# Antibody Fv variants against a putative pterin-4-alpha-carbinolamine dehydratase

A loop aspartate, approached by two heavy-chain loops at once, marks this site on a bacterial putative pterin-4-alpha-carbinolamine dehydratase. All structures and binding effects described here are computed rather than measured.

Target sequence: MSDELQSRTCTPCRGDVPPMTKAEAKRQLAQTPAWTLSDDGRCIERSFTFDDFKDAMSFVAKLGELAETEGHHPDICFGWGWARVTWQTKKINGLHDNDFIMAAKTDGLAPT

Starting Fv: VH: QITLKESGPTLVKPTQTLTLTCTFSGFSLSTIDMAFSWIRQPPGKALEWLASISSRDNKDYNPSLKSRLTVTKDTSKNQVVLTMTNMDPVDTATYYCARTKDMVFAYWGQGTLVTVSS VL: DIQMTQSPSSLSTSVGDRVTITCRASQDDVGEVAWYQQKPGKAPKLLIYGATTLESGVASRFSGSGSGTDFTFTISSLQPEDVATYFCQQLNTSDYTFGQGTKLEIK

A model of the two together, with the target as the first chain:
């Protein structure tokens, strides 16, 4: 996990900005090594494990608050003892610096 | 083992809508982070990517054909469906479905030849 | 949109010869390409991804190299079963574009 990414703030993304290339995304993934690039190259994803449903839901609530503060929002699935978080910039149908900033911040919310 | 099979009509008249179905086995479409693509090849010509869909319902289309294409999935049937409107004789091609993995096409169906003629 | 131009469009050589096919991207820093083999009447088969990495089960006589806009596919010693059309594909964006193909024949 990169402390530098966690300290950054998301910036608005223009809709005409091209999404990150695979090469660019792979370089950024070195800073968020627990995240994986999707097969279509358009998003990054990480699964998290918890003791029970309540802990998973608490994590999702914290992530929701973070997303509102930064103005950039993930897709989230969760259930008993697990959550899966997907970052993508939908305006560009792909990846942007914001997605990696949020991935790093998401890692900071999970127990160690 | 992962297998893919294309099904649908082999003869279509000009202006009609083509619907092709790709049926997968060896995994479920509810499995996370899977992507599938439709690619066609006119006889003796280059491959042309048409559309992709992920298990998360993320879709993309070839910009030159976007207005004519729709890709959907049915997770209960392990199927991906391509619809292409206003078919023309130049659309005669073998249509393949493929699993997109790490932005390459690692697994291909056998293909189905679709002929567009009166 | 990234266009991929292959050279040559066709090639006829002898068994045992070294074969070289090139692929050039229309835009800078594509970074990676894939190479496919397609035998007559068959679906394409992935041989190489990431410009240089052999797919599992692919013969070691196949190799790839290159970076930026220029990529090369090589068969070190041509075998009779290598008669096919070969395609490159850019991997850098999700609007997947292919080269026009190189038809390889044996004399």
């Amino acid at each position: 996990m990169s402390d530098e990414l966690q300290s950054r703030t998301c910036t608005p993304c223009r809709g005409d900005v091209p999404p990150m290339t695979k090469a660019e995304a792979k370089r950024q993934l070195a800073q968020t090594p627990a995240w994986t690039l999707s097969d279509d190259g358009r998003c990054i994803e990480r699964s998290f494990t918890f003791d029970d449903f309540k802990d998973a839901m608490s994590f999702v609530a914290k992530l929701g608050e973070l997303a509102e503060t930064e103005g950039h929002h993930p897709d989230i699935c969760f259930g008993w003892g697990w959550a899966r978080v997907t970052w993508q910039t939908k305006k560009i149908n792909g990846l942007h610096d914001n997605d990696f900033i949020m991935a790093a911040k998401t890692d900071g919310l999970a127990p160690t | 083992q992962i297998t893919l099979k294309e099904s649908g009509p082999t003869l279509v008249k000009p202006t009609q809508t083509l619907t092709l179905t790709c049926t997968f086995s060896g995994f479920s479409l509810s499995t996370i982070d899977m992507a599938f693509s439709w690619i066609r090849q006119p006889p003796g010509k280059a491959l042309e990517w048409l559309a992709s869909i992920s298990s998360r319902d993320n879709k993309d289309y070839n910009p030159s054909l976007k207005s004519r294409l729709t890709v959907t999935k049915d997770t209960s049937k392990n199927q991906v469906v391509l619809t292409m409107t206003n078919m023309d004789p130049v659309d005669t091609a073998t249509y393949y479905c493929a699993r997109t993995k790490d932005m390459v096409f690692a697994y291909w169906g056998q293909g189905t030849l679709v002929t567009v003629s009166s | 949109d990234i266009q991929m131009t292959q050279s040559p469009s066709s090639l006829s050589t002898s068994v045992g010869d070294r074969v070289t096919i090139t692929c050039r991207a229309s835009q800078d820093d594509v970074g990676e390409v894939a190479w496919y083999q397609q035998k007559p009447g068959k679906a394409p088969k992935l041989l190489i991804y990431g410009a240089t990495t052999l797919e599992s089960g692919v013969a070691s006589r196949f190799s790839g190299s290159g970076s930026g806009t220029d990529f090369t596919f090589t068969i070190s010693s041509l075998q009779p079963e290598d008669v096919a059309t070969y395609f490159c594909q850019q991997l850098n964006t999700s609007d997947y574009t292919f080269g026009q193909g190189t038809k390889l024949e044996i004399k």

That aspartate is Asp39, and the site extends along its loop to Arg42 and across to Lys22 on a helix. Antibody residues carry the label VH or VL, and unlabelled residues belong to the target. Numbering is sequential along each chain. Each round is compared with the baseline, the best design so far, and its substitutions are kept only if it comes out ahead.

## Round 1

The variant combines VH p.Asp33His + VH p.Asp102Thr + VL p.Asn92Leu. Initially, VH Asp33 touches Ser38 and Asp39, VH Asp102 pairs with Lys22, and VL Asn92 hydrogen-bonds to Thr21 and the Lys22 backbone.

It comes out behind in the prediction. No reliable pose emerges, and the three effects cannot be separated.

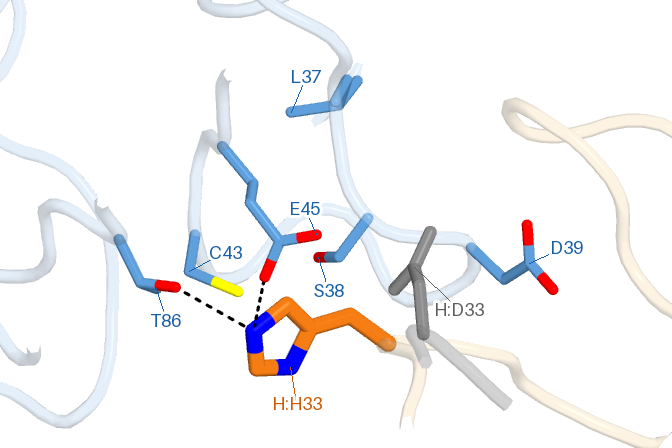
VH p.Asp33His near Ser38 and Asp39, with the old side chain gray, the new one orange and target residues blue. Throughout, dashed lines are the polar contacts of just the one model drawn; the text follows the consensus of the predictions, so the two can differ.

## Round 2

VL p.Glu32Ala removes a CDR-L1 carboxylate that forms a salt bridge with Lys22.

The prediction puts alanine behind. Its placement is uncertain, but Lys22 plausibly needs this acidic partner in the starting background.

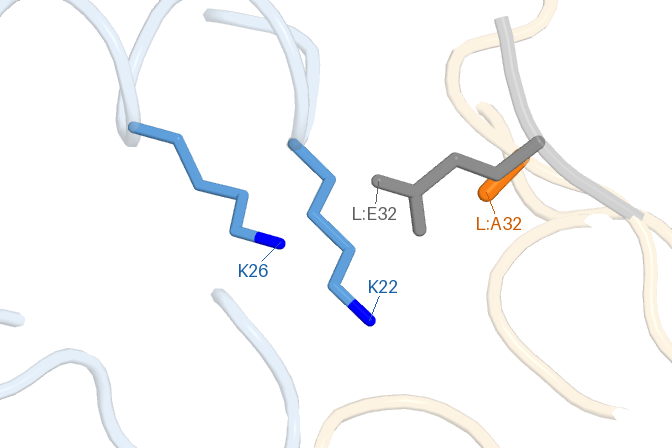
VL p.Glu32Ala, overlaid on the baseline pose, with Lys22 and Lys26.

## Round 3

VH p.Asp33His + VH p.Met103Asp replaces the aspartate beside Ser38 and a CDR-H3 methionine resting against Lys22, Asp40 and Gly41.

The pair comes out behind, without a dependable pose. An added carboxylate near Asp40 may be unfavorable, although the histidine could also be responsible.

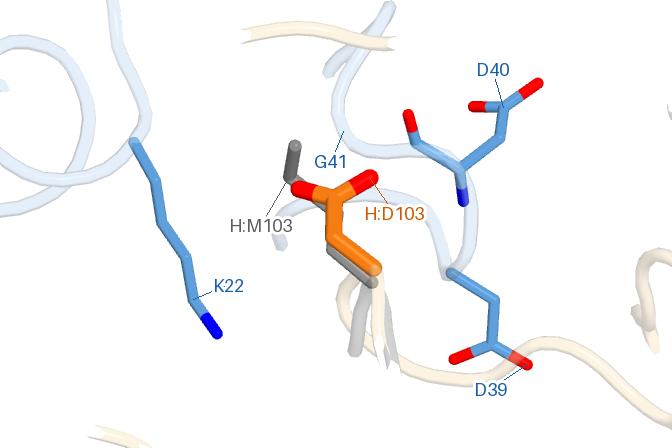
VH p.Met103Asp, overlaid on the baseline pose, with Lys22, Asp40 and Gly41.

## Round 4

VL p.Asp29Ile makes a CDR-L1 position hydrophobic. The aspartate has no persistent target contact.

This variant comes out far ahead in the prediction and becomes the baseline. Isoleucine also lacks a steady partner, but VL Val30 now meets Ala23 and VH Asp33 packs against Asp39, while VH Asp102 loses a backbone bond to Asp39. Direct contacts do not explain the gain, which may reflect altered loop conformation.

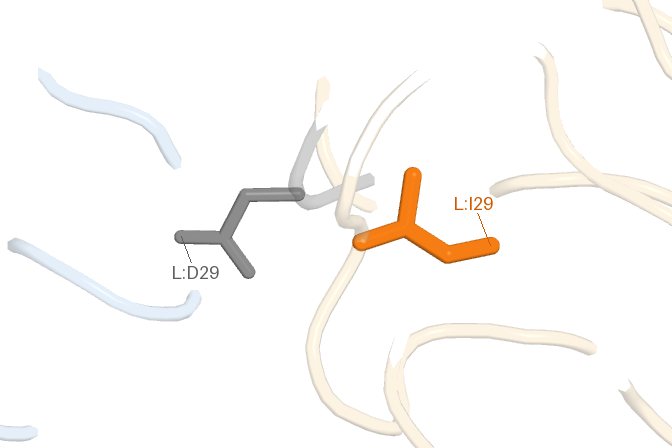
VL p.Asp29Ile, with no target residue near enough to show.

## Round 5

In VH p.Asp102Gln + VL p.Gly31Asp + VL p.Ser94Arg, the outgoing aspartate pairs with Lys22, the glycine has no stable contact, and the serine hydrogen-bonds to Arg42.

The combination comes out ahead and is carried forward. VH Gln102 gives up the salt bridge but bonds to the Leu37 and Asp39 backbones. VL Asp31 pairs with Lys26, and VL Arg94 reaches the Asn93 backbone while lying against the like-charged Arg42. These additions probably outweigh the costs, though none is tested alone.

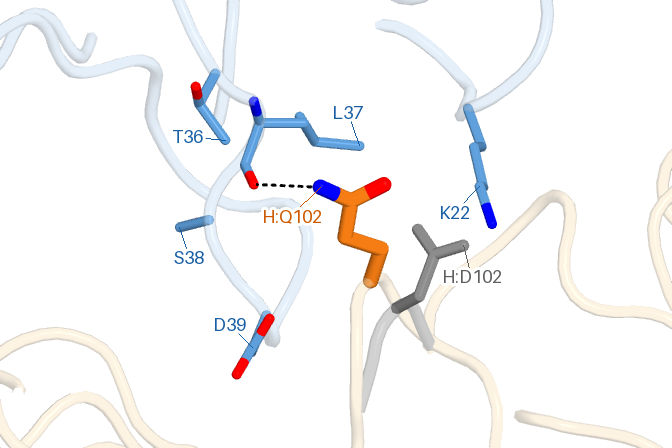
VH p.Asp102Gln with Lys22, Leu37 and Asp39.

## Round 6

VH p.Asp60Tyr replaces a CDR-H2 aspartate that lies near Asp40 and forms a salt bridge with Arg42.

Tyrosine falls far behind in the prediction. It packs against both residues and hydrogen-bonds to Asp40, while VH Asn58 loses its Arg42 contact. A neutral ring apparently cannot replace the charge pair.

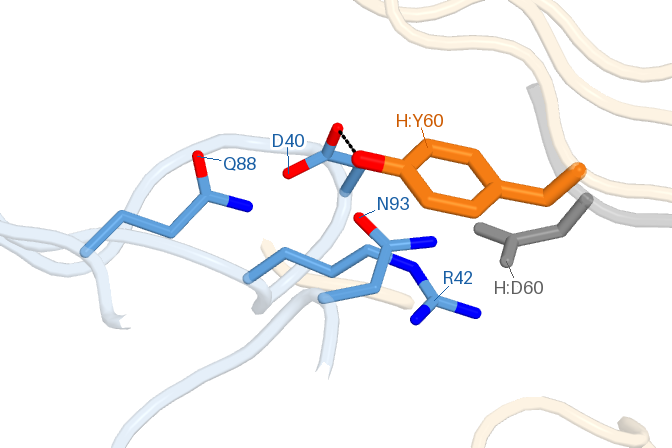
VH p.Asp60Tyr beside Asp40 and Arg42.

## Round 7

VH p.Asp33Gly + VH p.Thr100Leu alters an aspartate touching Ser38 and Asp39 and a threonine that only grazes Asp39.

The result is about level, so the baseline stays. VH Gly33 bonds to Asp39 backbone to backbone, and VH Leu100 packs against it. New packing and reduced repulsion may offset the lost side-chain contacts.

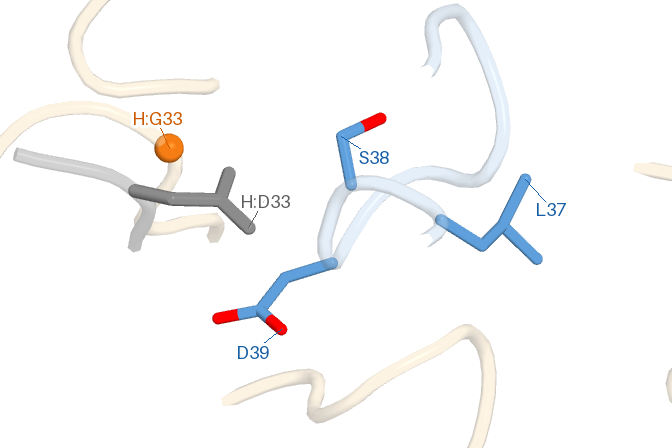
VH p.Asp33Gly alongside Leu37, Ser38 and Asp39.

## Round 8

VH p.Arg99Ala truncates the CDR-H3 arginine that forms a salt bridge with Asp39.

Alanine comes out behind and makes no lasting contact. VH Ser54 and VH Ser55 gain hydrogen bonds to Asp40 and Asp39, respectively, but these seem a poor exchange for a positive charge beside an acidic loop.

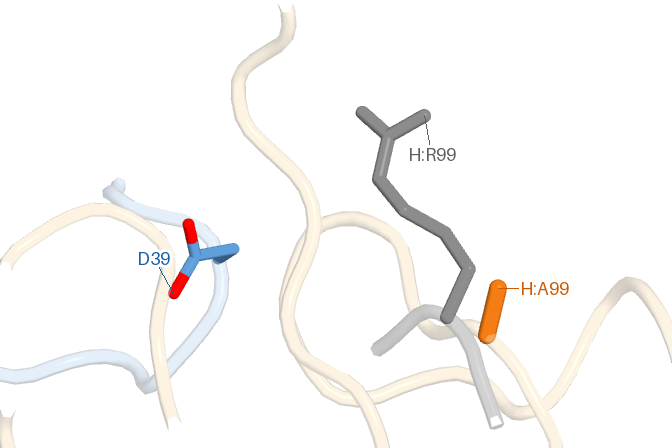
VH p.Arg99Ala with Asp39.

## Round 9

This round tests VH p.Arg56Asn + VH p.Met103Leu + VL p.Asn92Asp. The arginine touches Cys43 and pairs with Glu45, the methionine contacts Lys22 and Gly41, and the asparagine engages Thr21 through Ala23.

The prediction places the variant far behind. VH Leu103 and VL Asp92 preserve their predecessors' contacts, whereas VH Asn56 disengages. Losing the Glu45 salt bridge is a likely, but not isolated, cause.

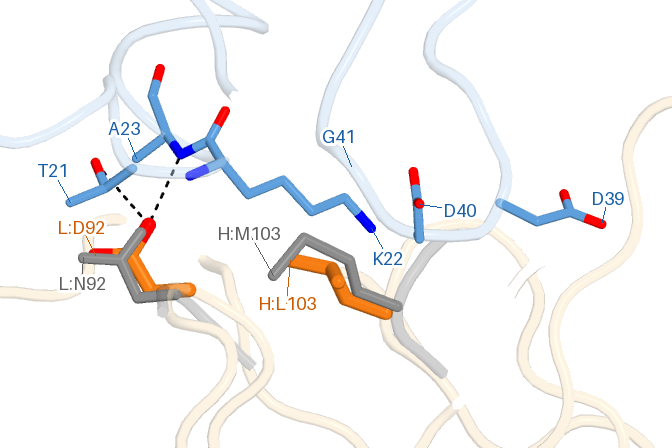
VL p.Asn92Asp + VH p.Met103Leu with Thr21, Lys22, Asp39 and Asp40.

## Round 10

VL p.Asn92Ile + VL p.Arg94Tyr changes two CDR-L3 residues. The asparagine bonds to the Lys22 and Ala23 backbones, and the arginine contacts Arg42 and Asn93.

Together they come out far behind. VL Ile92 packs against Thr21 and Ala23, and VL Tyr94 against Gly41 and Arg42, bonding to the Gly41 backbone. Isoleucine cannot form side-chain hydrogen bonds, which may account for part of the drop.

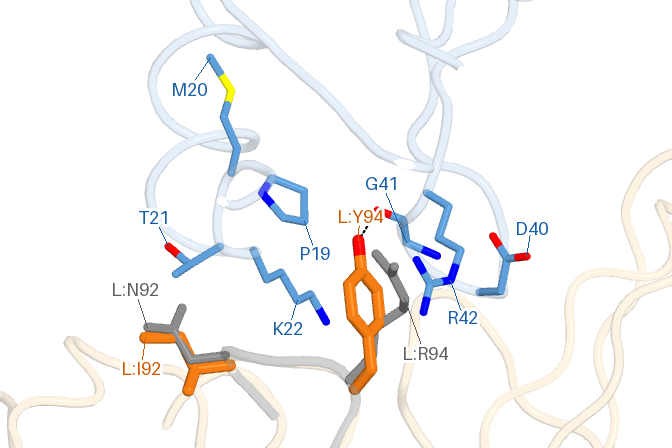
VL p.Asn92Ile + VL p.Arg94Tyr with Thr21, Lys22, Gly41 and Arg42.

## Round 11

VH p.Asn58Trp + VH p.Lys101Asn replaces an asparagine lying against Arg42 and a lysine in marginal contact with Asp39.

This pair lands far behind in the prediction. VH Trp58 spreads across Arg42, Cys43 and Gln88, while VH Asn101 remains peripheral. VH Arg56 loses its Cys43 contact, suggesting that the bulky indole displaces its neighbors.

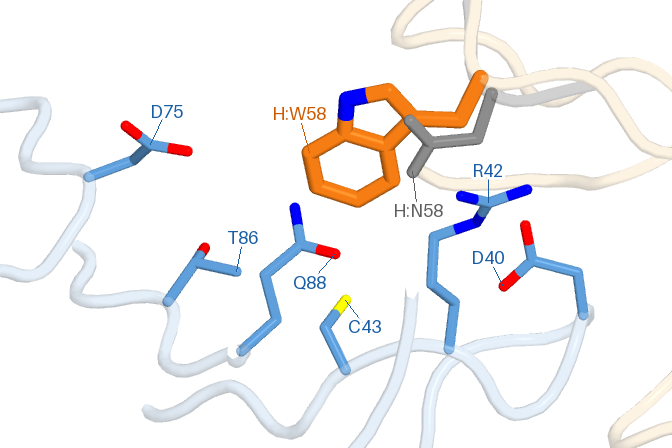
VH p.Asn58Trp among Arg42, Cys43 and Gln88.

## Round 12

The substitutions are VH p.Lys101Gly + VL p.Asp31Leu + VL p.Glu32Asp. The lysine skims Asp39, the aspartate pairs with Lys26, and the glutamate bridges Lys22 and Lys26.

The variant comes out far behind and cannot be placed reliably. Removing one acid and shortening another might leave the target lysines poorly matched, while glycine could loosen CDR-H3.

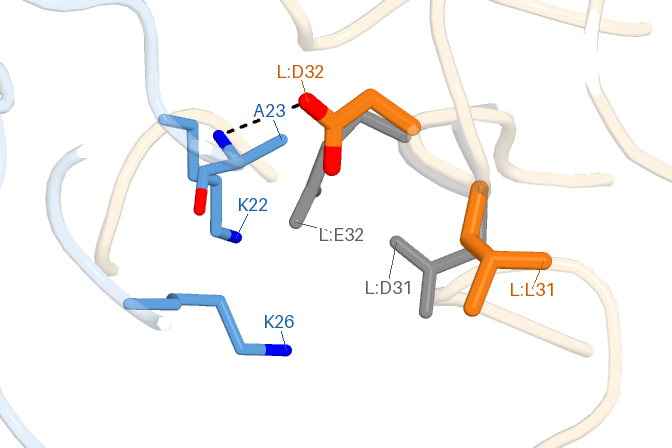
VL p.Asp31Leu + VL p.Glu32Asp near Lys22, Ala23 and Lys26.

## Round 13

VH p.Ile32Tyr + VL p.Leu91Asp exchanges two aliphatic residues that rest against Arg84 and Lys22, respectively.

The prediction puts this pair ahead, making it the baseline. VH Tyr32 keeps the Arg84 contact and adds packing and a hydrogen bond with Glu45. VL Asp91 forms a salt bridge with Lys22. Both give charged target residues a polar partner, so either or both may contribute.

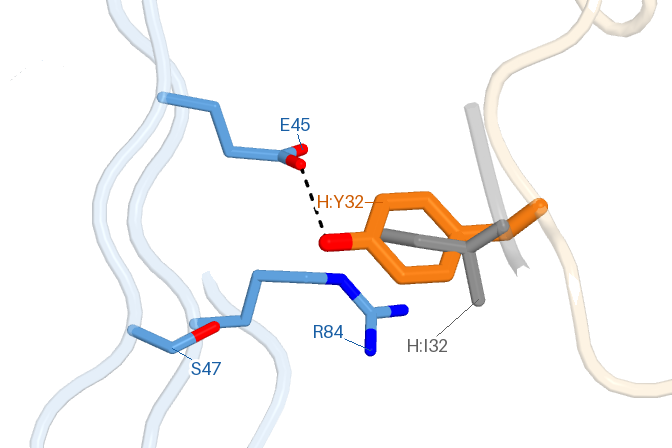
VH p.Ile32Tyr with Glu45, Ser47 and Arg84.

## Round 14

VH p.Arg56Leu + VH p.Thr100Asn + VL p.Asn92Thr affects the Glu45 salt bridge, a faint Asp39 contact, and hydrogen bonds along Thr21 through Ala23, in that order.

The combination finishes far behind. VH Asn100 packs against Asp39, but VH Leu56 scarcely reaches Cys43 and VL Thr92 retains only the main-chain bond to Lys22. Polar losses on both chains probably contribute.

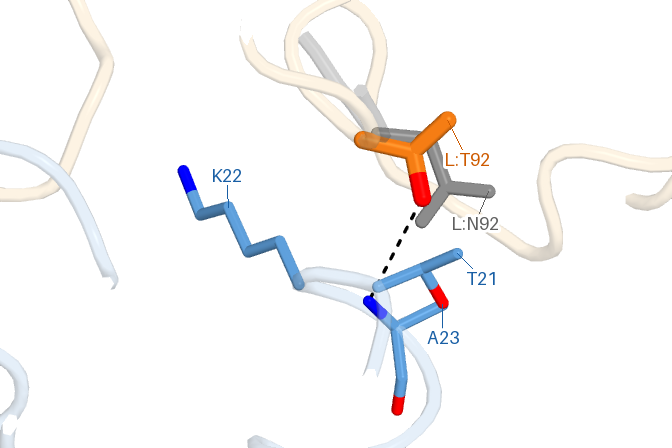
VL p.Asn92Thr beside Thr21, Lys22 and Ala23.

## Round 15

In VH p.Ala35Asn + VL p.Glu32Leu, the original alanine touches Asp39 and the glutamate pairs with Lys22 and Lys26.

The variant comes out behind in the prediction. VH Asn35 contacts Asp39 and Asp40, and VL Leu32 contacts Lys22 and Ala23 without salt bridges. VH Gln102 also loses a backbone bond to Asp39, so disturbance around that loop may matter as much as the missing charge.

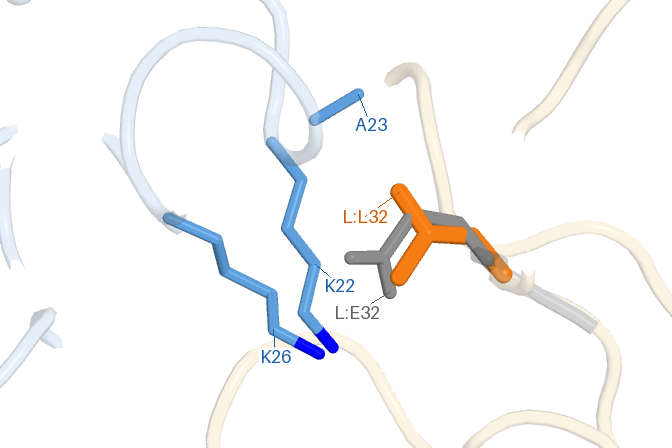
VL p.Glu32Leu with Lys22, Ala23 and Lys26.

## Round 16

VL p.Val30Leu + VL p.Asn92Ile + VL p.Arg94Leu replaces a valine touching Ala23, the asparagine bonded along Thr21 through Ala23, and an arginine contacting Arg42 and the Asp40 backbone.

The prediction leaves this design far behind. The leucines keep the Ala23 and Arg42 packing, but side-chain hydrogen bonds from VL positions 92 and 94 disappear. Hydrophobic contact seems insufficient to replace them.

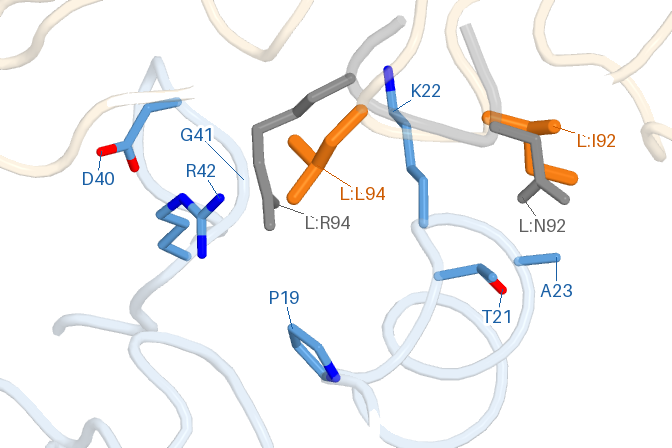
VL p.Asn92Ile + VL p.Arg94Leu with Thr21, Ala23, Asp40 and Arg42.

## Round 17

VL p.Glu32Thr changes only the glutamate that bridges Lys22 and Lys26.

Threonine comes out roughly even, and the baseline is retained. It touches Lys22 and Ala23 but forms neither salt bridge. Unlike in round 2, VL Asp31 and VL Asp91 are available to these lysines, which may make the glutamate dispensable.

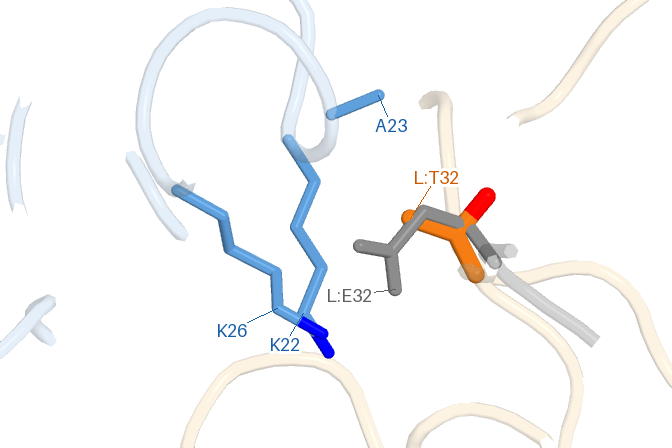
VL p.Glu32Thr near Lys22, Ala23 and Lys26.

## Round 18

VL p.Val30Tyr + VL p.Asn92Leu enlarges the residue against Ala23 and removes the amide bonded along Thr21 through Ala23.

The pair comes out behind in the prediction. Both new residues touch Ala23, and VL Leu92 keeps the Thr21 packing and main-chain bond to Lys22. The missing amide bonds are a plausible cause, although tyrosine may contribute.

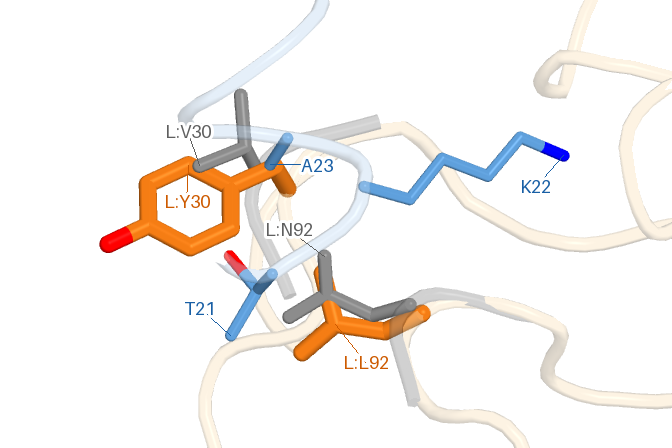
VL p.Val30Tyr + VL p.Asn92Leu with Thr21, Lys22 and Ala23.

## The top-ranked design and what the predictions favor

The round 13 design ranks best, far ahead of the start in the prediction. It carries VH p.Ile32Tyr + VH p.Asp102Gln + VL p.Asp29Ile + VL p.Gly31Asp + VL p.Leu91Asp + VL p.Ser94Arg.

Final Fv: VH: QITLKESGPTLVKPTQTLTLTCTFSGFSLSTYDMAFSWIRQPPGKALEWLASISSRDNKDYNPSLKSRLTVTKDTSKNQVVLTMTNMDPVDTATYYCARTKQMVFAYWGQGTLVTVSS VL: DIQMTQSPSSLSTSVGDRVTITCRASQDIVDEVAWYQQKPGKAPKLLIYGATTLESGVASRFSGSGSGTDFTFTISSLQPEDVATYFCQQDNTRDYTFGQGTKLEIK

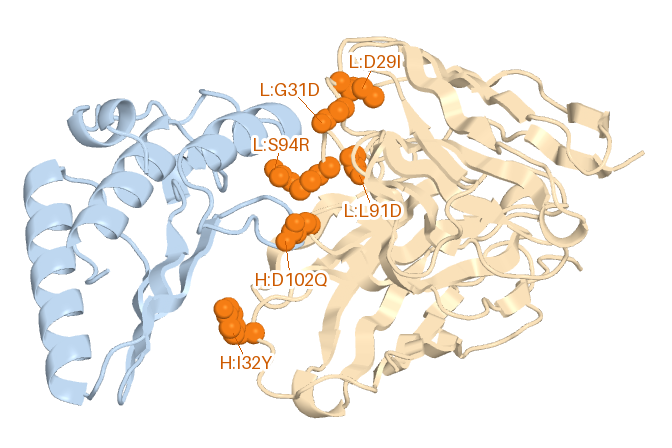
The final complex, with the target pale blue, the Fv pale orange and side chains that differ from the start as orange spheres.

On VH, the predictions favor complementary charges: VH Arg99 for Asp39, VH Asp60 for Arg42 and, on evidence from combined substitutions, VH Arg56 for Glu45. VH Tyr32 adds a hydrogen bond to Glu45, while VH Gln102 and VH Met103 engage the Asp39 backbone.

On VL, they favor acids facing Lys22 and Lys26, supplied by VL Asp31, VL Asp91 and VL Glu32, with threonine tolerated for the last when the other two are present. They also prefer isoleucine to aspartate at VL 29 and appear to favor hydrogen-bonding side chains at VL 92 and VL 94. Every variant replacing VL Asn92 falls behind, though always alongside other changes. The predictions argue against removing the VH salt bridges or trading the polar contacts of CDR-H2 and CDR-L3 for hydrophobic bulk.